Redesigning a minibinder against ubiquitin-like protein 4A-B

The target is the ubiquitin-like domain of ubiquitin-like protein 4A-B from rainbow trout, Oncorhynchus mykiss. The site of interest spans several strands and their adjoining loops, where hydrophobic side chains lie among positively charged ones.

Target sequence: MILTIKPLKGKECNVQVTEDEKVSMVKELVSERLNIPANQQRLLYKGKALADEYRLSDYSIGPEAKLNLVVRPAGE

The starting design, a helical minibinder of 73 residues: SKEEIKEFIIEFLKDAFEGKVEDPKEFLKELVEEIGKEELKRIIREFFKEASREKGENAESMYNEFIYLIERL

Folding the sequences together gives this model.
């Protein structure tokens, strides 16, 4: 499935994943697309922050979902 | 830019008004960290002022909920 990643600043990007993929993998793909280190990424879906160890299906994230991305310094 | 952030917030507010946001608290928290409580409340007030003209009481209730959540952050 394709997810749309919408950062607070800059262009959105798309990532292709499966529903059983971990949030951490999504952050790695976003890192490749936007050149943002994964440890600086906070992904949100429907207002909820997504934890790295959980899978997209754990949050009921399906095809063409839109995730919000907030970038914060590492070790914030 | 501030205009990009404002558009991002407005899209979120539209999604929330359409019932597409289940729990706005964490997203509001991230916005407060980015632009501060006062600027966020100003943008929300402007959005719901316009929505209130079209949709009435439902817009006011959601506005009050969002302001309440932001003030507790």
């Amino acid at each position: 499935m394709i997810l749309t990643i919408k950062p607070l600043k800059g262009k959105e990007c798309n990532v292709q994943v499966t529903e059983d993929e971990k949030v951490s993998m999504v952050k790695e793909l976003v890192s490749e697309r936007l050149n943002i280190p994964a440890n600086q990424q906070r992904l949100l879906y429907k207002g909820k922050a997504l934890a790295d160890e959980y899978r997209l299906s754990d949050y009921s994230i399906g095809p063409e979902a839109k995730l919000n991305l907030v970038v914060r310094p590492a070790g914030e | 830019s501030k205009e990009e952030i404002k558009e991002f917030i407005i899209e979120f507010l539209k999604d929330a008004f359409e019932g597409k946001v289940e729990d706005p608290k964490e997203f509001l928290k991230e916005l407060v960290e980015e632009i501060g409580k006062e600027e966020l409340k100003r943008i929300i007030r402007e959005f719901f002022k316009e929505a209130s003209r079209e949709k009435g009481e439902n817009a006011e209730s959601m506005y009050n909920e969002f302001i309440y959540l932001i003030e507790r952050l």

All structures and binding outcomes described here are computed rather than measured. Each variant is made from the working design, meaning the best so far, and compared with it. The starting design has no reliably predicted position on the target, so its contacts are unknown.

1. The binder's glutamate 11, in helix 1, goes to alanine, and glutamate 30, in helix 2, goes to histidine. Would you expect this to push affinity up or down? Result: Down, by prediction. The binder still cannot be placed reliably, so contacts offer no explanation, and neither replacement can be blamed alone.

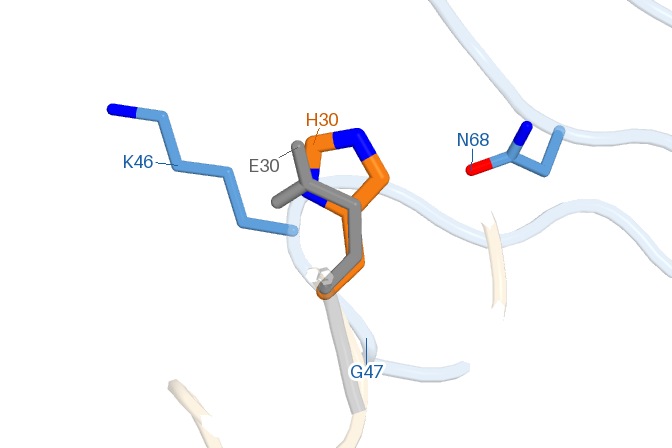
Glutamate 30 to histidine near target Lys46, Gly47 and Asn68, with the old binder laid onto the new pose, the old side chain gray, the new one orange and target residues blue. Here and below, any dashes link polar atoms that lie close in one sampled model; the description keeps to bonds found in a majority of the models.

2. In the binder's first helix, glutamate 4 goes to arginine and isoleucine 5 to leucine. Is this pair neutral for binding? Result: No, it is predicted to be detrimental. One replacement reverses a charge and the other reshapes a hydrophobic side chain, but without a dependable model of the complex the cause stays open.

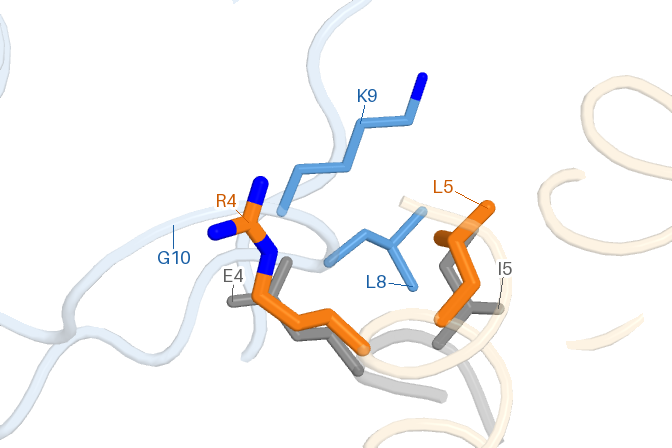
Glutamate 4 to arginine and isoleucine 5 to leucine, with target Leu8, Lys9 and Gly10.

3. True or false: changing the binder's glutamate 4 to aspartate, a shorter acid, would cost it some binding? Result: False; predicted binding is about the same. Asp4 just grazes target Leu8, probably too lightly to matter, and the replacement is not kept.

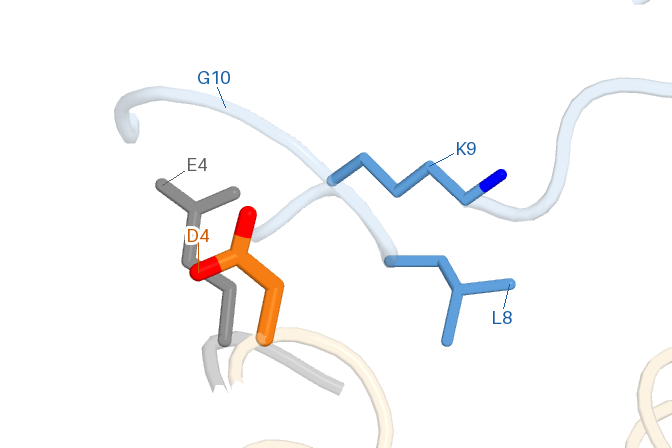
Glutamate 4 to aspartate, with target Leu8, Lys9 and Gly10.

4. Changing glutamate 30 to arginine reverses a charge in the binder's second helix. Which label fits: beneficial, detrimental or neutral? Result: Detrimental, as computed. No trustworthy pose emerges. A positive side chain may be unwelcome at a site rich in lysine and arginine, though no contact confirms this.

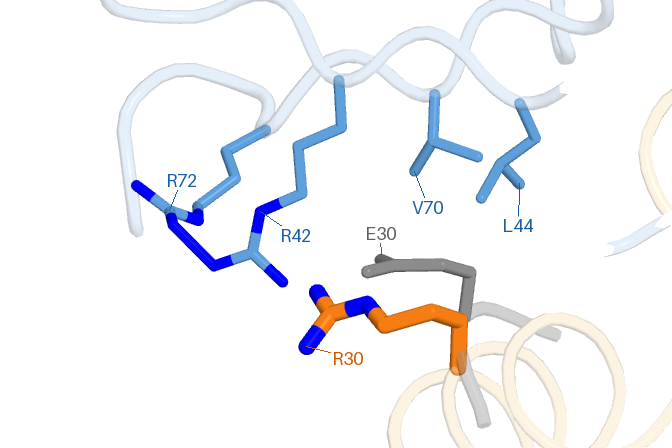
Glutamate 30 to arginine, with target Arg42, Leu44, Val70 and Arg72.

5. Say we change the binder's glutamate 30 to alanine, leaving only a methyl group. Gain, loss or no real change? Result: No real change in predicted binding. The pose remains uncertain, and the glutamate seems to contribute little in this setting. The starting design is still the working design.

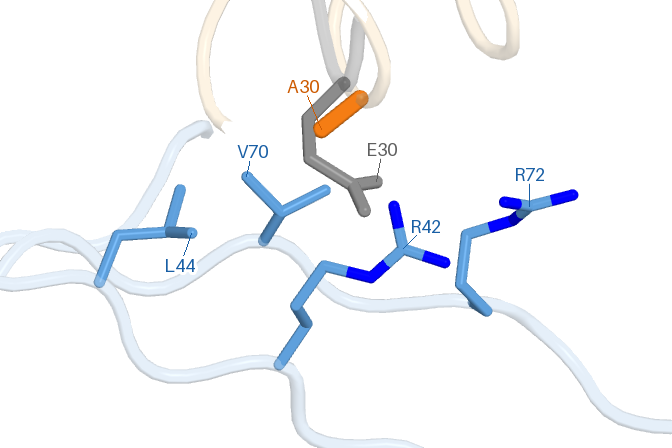
Glutamate 30 to alanine, with target Arg42, Leu44, Val70 and Arg72.

6. The binder's glutamate 11 goes to glutamine, and aspartate 23, in the loop after helix 1, goes to glutamate. In your view, does affinity move up or down? Result: Neither direction, the prediction suggests. Neutralizing one acid and lengthening another leaves the binder's placement unresolved, and neither replacement is carried forward.

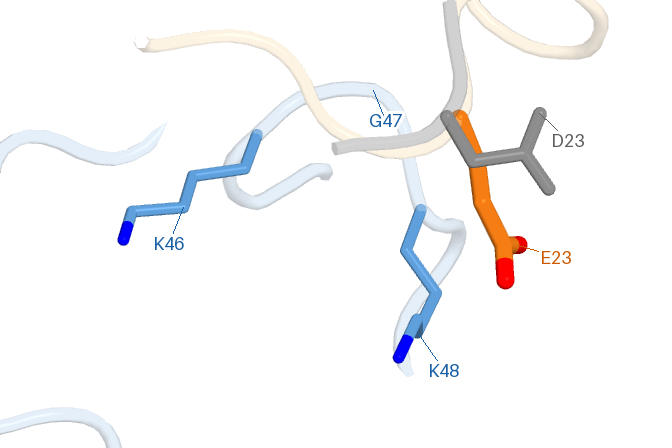
Aspartate 23 to glutamate, with target Lys46, Gly47 and Lys48.

7. Is changing the binder's glutamate 30 to lysine neutral as far as binding goes? Result: No, it is modelled as detrimental. Again there are no reliable contacts to read. Since lysine and arginine both fare worse here while alanine is tolerated, added positive charge is a likelier cause than loss of the acid.

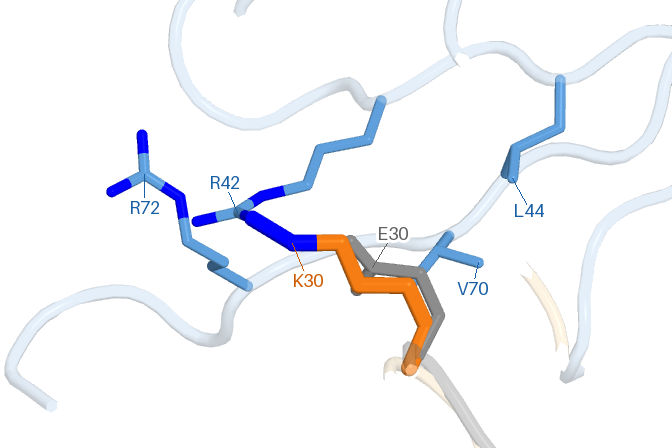
Glutamate 30 to lysine, with target Arg42, Leu44, Val70 and Arg72.

8. The binder's glutamate 26, in helix 2 and with no known contacts, goes to aspartate. True or false: this costs some binding? Result: False; it gains predicted binding, and the variant becomes the working design. The binder now has a defined pose, with Asp26 resting against target Lys48 and Ala49 and hydrogen bonding to the Ala49 backbone. The shorter, less flexible side chain plausibly holds its carboxylate at a good distance for that bond.

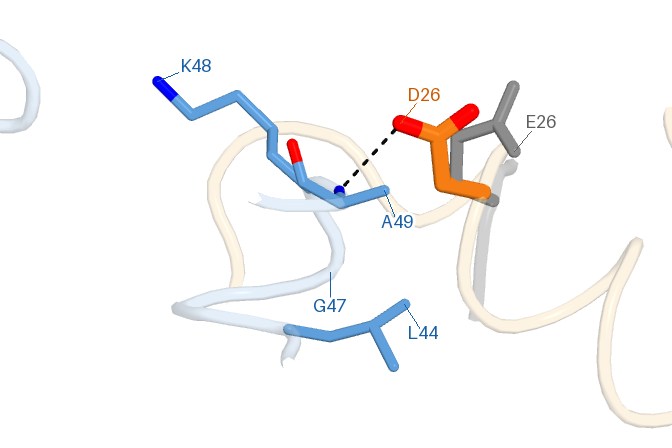
Glutamate 26 to aspartate, with target Leu44, Gly47, Lys48 and Ala49.

9. The binder's Glu34, in helix 2, lies against target Leu8 and forms salt bridges with target Lys9 and Arg72. Would you label glutamate 34 to valine beneficial, detrimental or neutral? Result: Beneficial, with a large predicted gain, so Val34 joins Asp26 in the working design. The valine contacts target Leu8 and Arg72. Elsewhere, binder Asp15 gains a salt bridge with target Lys66, and binder Glu33 meets Arg72, while binder Phe27 leaves target Leu44 and binder Glu30 loses a backbone hydrogen bond to Arg72. A compact hydrophobic partner for Leu8 may be worth more than the old salt bridges, which compete with water.

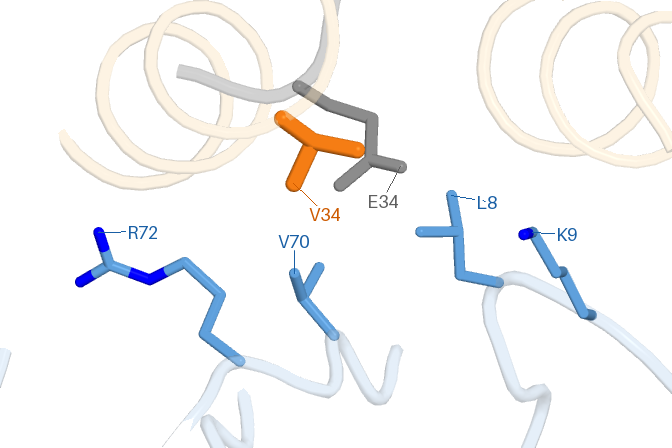
Glutamate 34 to valine, with target Leu8, Lys9, Val70 and Arg72.

10. The binder's Glu11 has no stable target contact, while its Phe27, in helix 2, rests on target Gly47, their backbones hydrogen bonded. Say we change glutamate 11 to tyrosine and phenylalanine 27 to leucine. Gain, loss or no real change? Result: A large predicted loss. Tyr11 hydrogen bonds to target Lys6 and Lys66 and leans on Lys6, while Leu27 keeps both Gly47 interactions and reaches target Leu44. However, binder Phe8 loses target Val70, and binder Phe12 loses Gly47. Disturbed aromatic packing may outweigh the new contacts, though either replacement could be responsible.

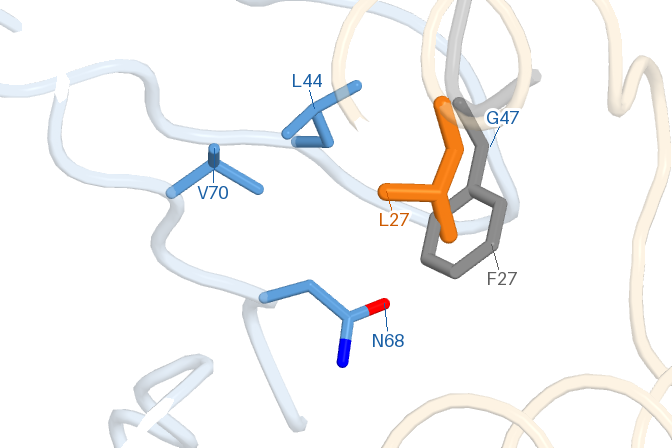
Phenylalanine 27 to leucine, with target Leu44, Gly47, Asn68 and Val70.

11. In the binder's first helix, glutamate 7 goes to lysine and phenylalanine 17 to valine. Neither old residue touches the target consistently. Do you think affinity goes up or down? Result: Up, by prediction, and both replacements enter the working design. The new residues also lack lasting target contacts, and the salt bridge from binder Asp15 to target Lys66 disappears. The contacts do not explain the gain, and the credit cannot be divided.

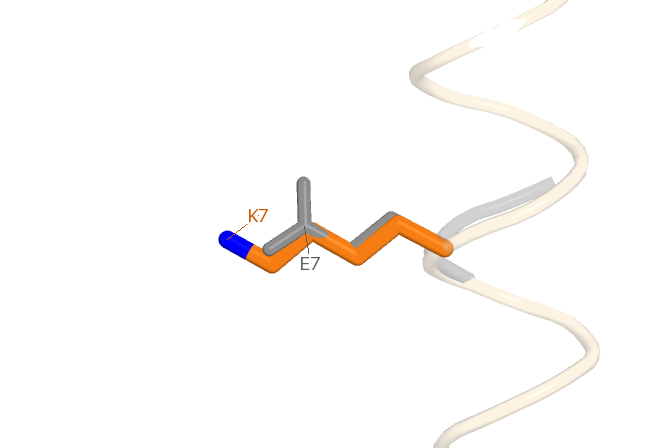
Glutamate 7 to lysine, with no target residue close enough to draw.

12. In the current working design, binder Glu11 forms a salt bridge with target Lys6. Is changing glutamate 11 to asparagine neutral for binding? Result: Yes, about neutral as computed, and the glutamate stays. Asn11 finds no regular partner on the target, which suggests that the salt bridge adds little.

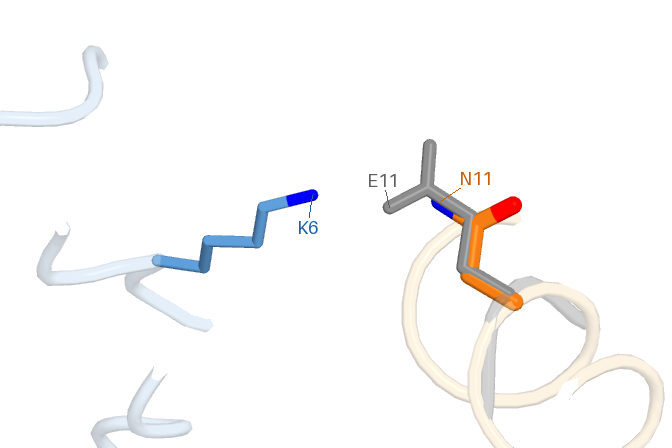
Glutamate 11 to asparagine, with target Lys6.

13. The binder's Glu30 now lies across target Arg42, Leu44 and Val70. True or false: changing glutamate 30 to alanine would cost this design some binding? Result: True, and the predicted loss is large. Ala30 reaches only Val70. Glutamate's longer side chain probably covers hydrophobic surface while bringing negative charge near Arg42. The same replacement is neutral in variant 5, perhaps because the starting design has no settled interface to lose.

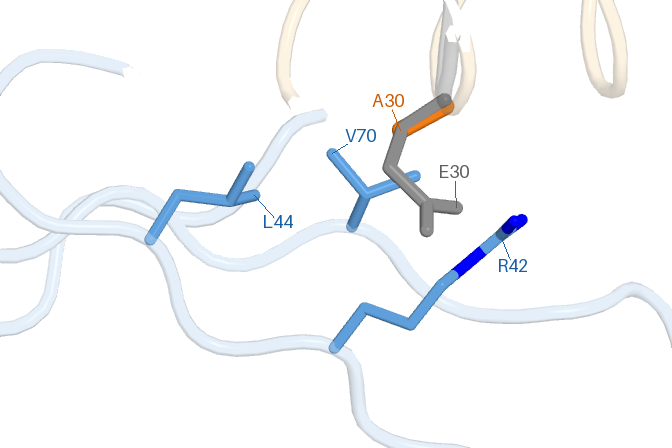
Glutamate 30 to alanine, with target Arg42, Leu44 and Val70.

14. The binder's Lys55, in helix 3, makes no sustained contact with the target. Which label suits lysine 55 to tyrosine: beneficial, detrimental or neutral? Result: Neutral in the prediction, so it is not adopted. Tyr55 does not engage the target either, which likely explains why such different chemistry has so little effect.

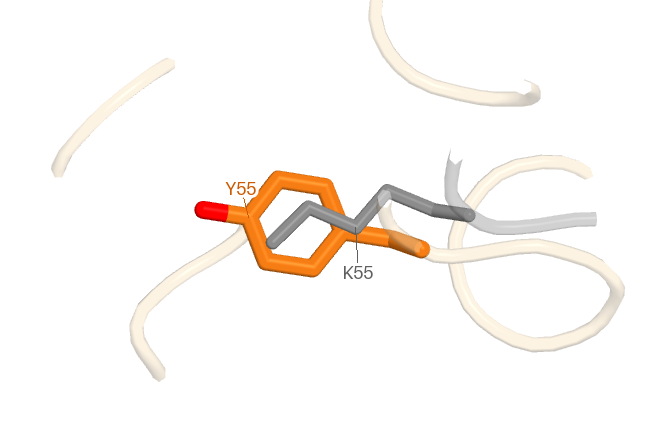
Lysine 55 to tyrosine, with no target residue near enough to show.

15. The binder's Asp23 touches target Lys48, and its backbone hydrogen bonds to that of target Lys46. Binder Glu30 contacts target Arg42, Leu44 and Val70. Say we change aspartate 23 to lysine and glutamate 30 to alanine. Gain, loss or no real change? Result: A large loss of predicted binding. The binder can no longer be placed with confidence. Ala30 alone is very damaging in variant 13; Lys23 might add repulsion from the target's lysines, but its own effect is not isolated.

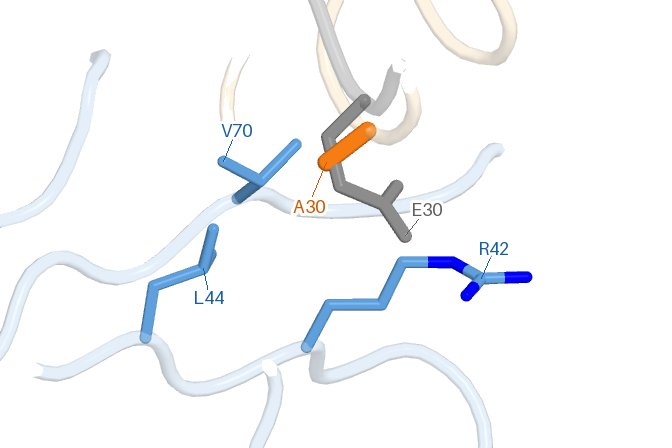
Glutamate 30 to alanine in the paired variant, with target Arg42, Leu44 and Val70.

16. In helix 2, binder Glu30 sits against target Arg42, Leu44 and Val70, and binder Leu31 only brushes target Leu8 and Val70. Would you expect glutamate 30 to valine, together with leucine 31 to methionine, to push affinity up or down? Result: Far down, as modelled. Val30 keeps the glutamate's neighbors and Met31 presses on Val70, but the binder shifts. Its Glu33 gains a salt bridge with Arg42, while its Glu4 loses a hydrogen bond to the target's Gly10 backbone, and its Ile5 and Phe8 part from target Lys9 and Pro7, respectively. The pair may reseat helix 2 at the expense of helix 1.

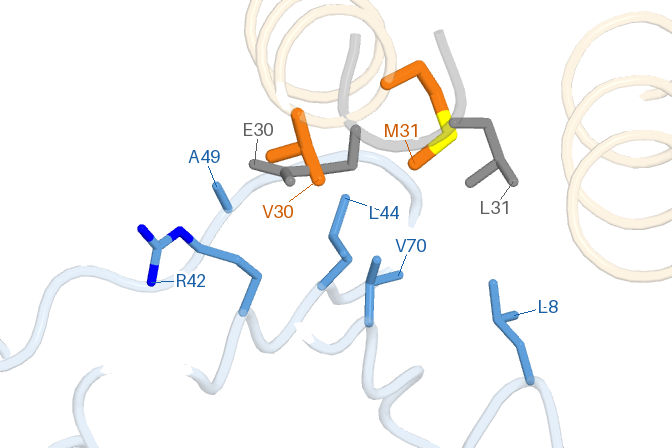
Glutamate 30 to valine and leucine 31 to methionine, with target Leu8, Arg42, Leu44, Ala49 and Val70.

The best design overall is variant 11, which carries glutamate 7 to lysine, phenylalanine 17 to valine, glutamate 26 to aspartate and glutamate 34 to valine. It is predicted to bind far better than the starting design, through a confidently modelled interface.

Final sequence: SKEEIKKFIIEFLKDAVEGKVEDPKDFLKELVEVIGKEELKRIIREFFKEASREKGENAESMYNEFIYLIERL

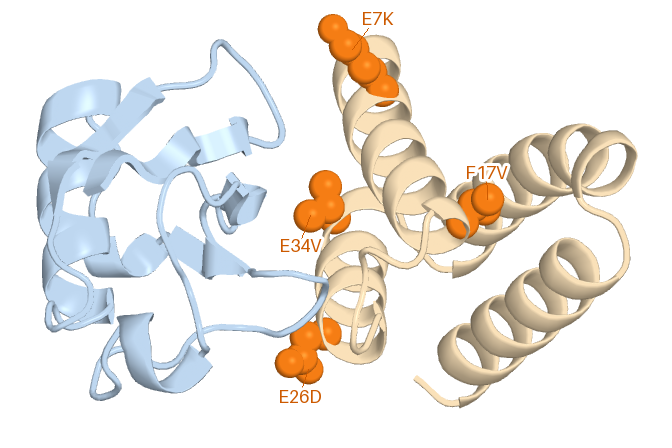
The whole final complex, with the target pale blue, the binder pale orange and the side chains that differ from the start as orange spheres.

For this target, the predictions favor a binder that covers the hydrophobic patch of Leu8, Leu44 and Val70 and offers acids to some of the surrounding basic residues. The clearest preferences lie in the binder's second helix: a short acid at position 26 to hydrogen bond to the target's Ala49 backbone, glutamate at 30 to span target Arg42, Leu44 and Val70, and a compact hydrophobic residue such as valine at 34 against target Leu8.

Other positions support the modelled interface, though their preferences are less well tested. In helix 1, binder Glu4, Ile5 and Phe8 hold the target's stretch from Pro7 to Gly10, with Phe8 also reaching target Asn68 and Val70. Binder Phe12 and Phe27 meet target Gly47, and the binder's acidic loop residues Glu22 and Asp23 engage target Lys46 and Lys48.

The predictions disfavor positive charge at binder position 30, alanine there once the interface has formed, and combinations that add local contacts while loosening helix 1. They are largely indifferent to the salt bridge at binder position 11 and to tyrosine at 55, so a replacement is best judged by its effect on the whole modelled interface.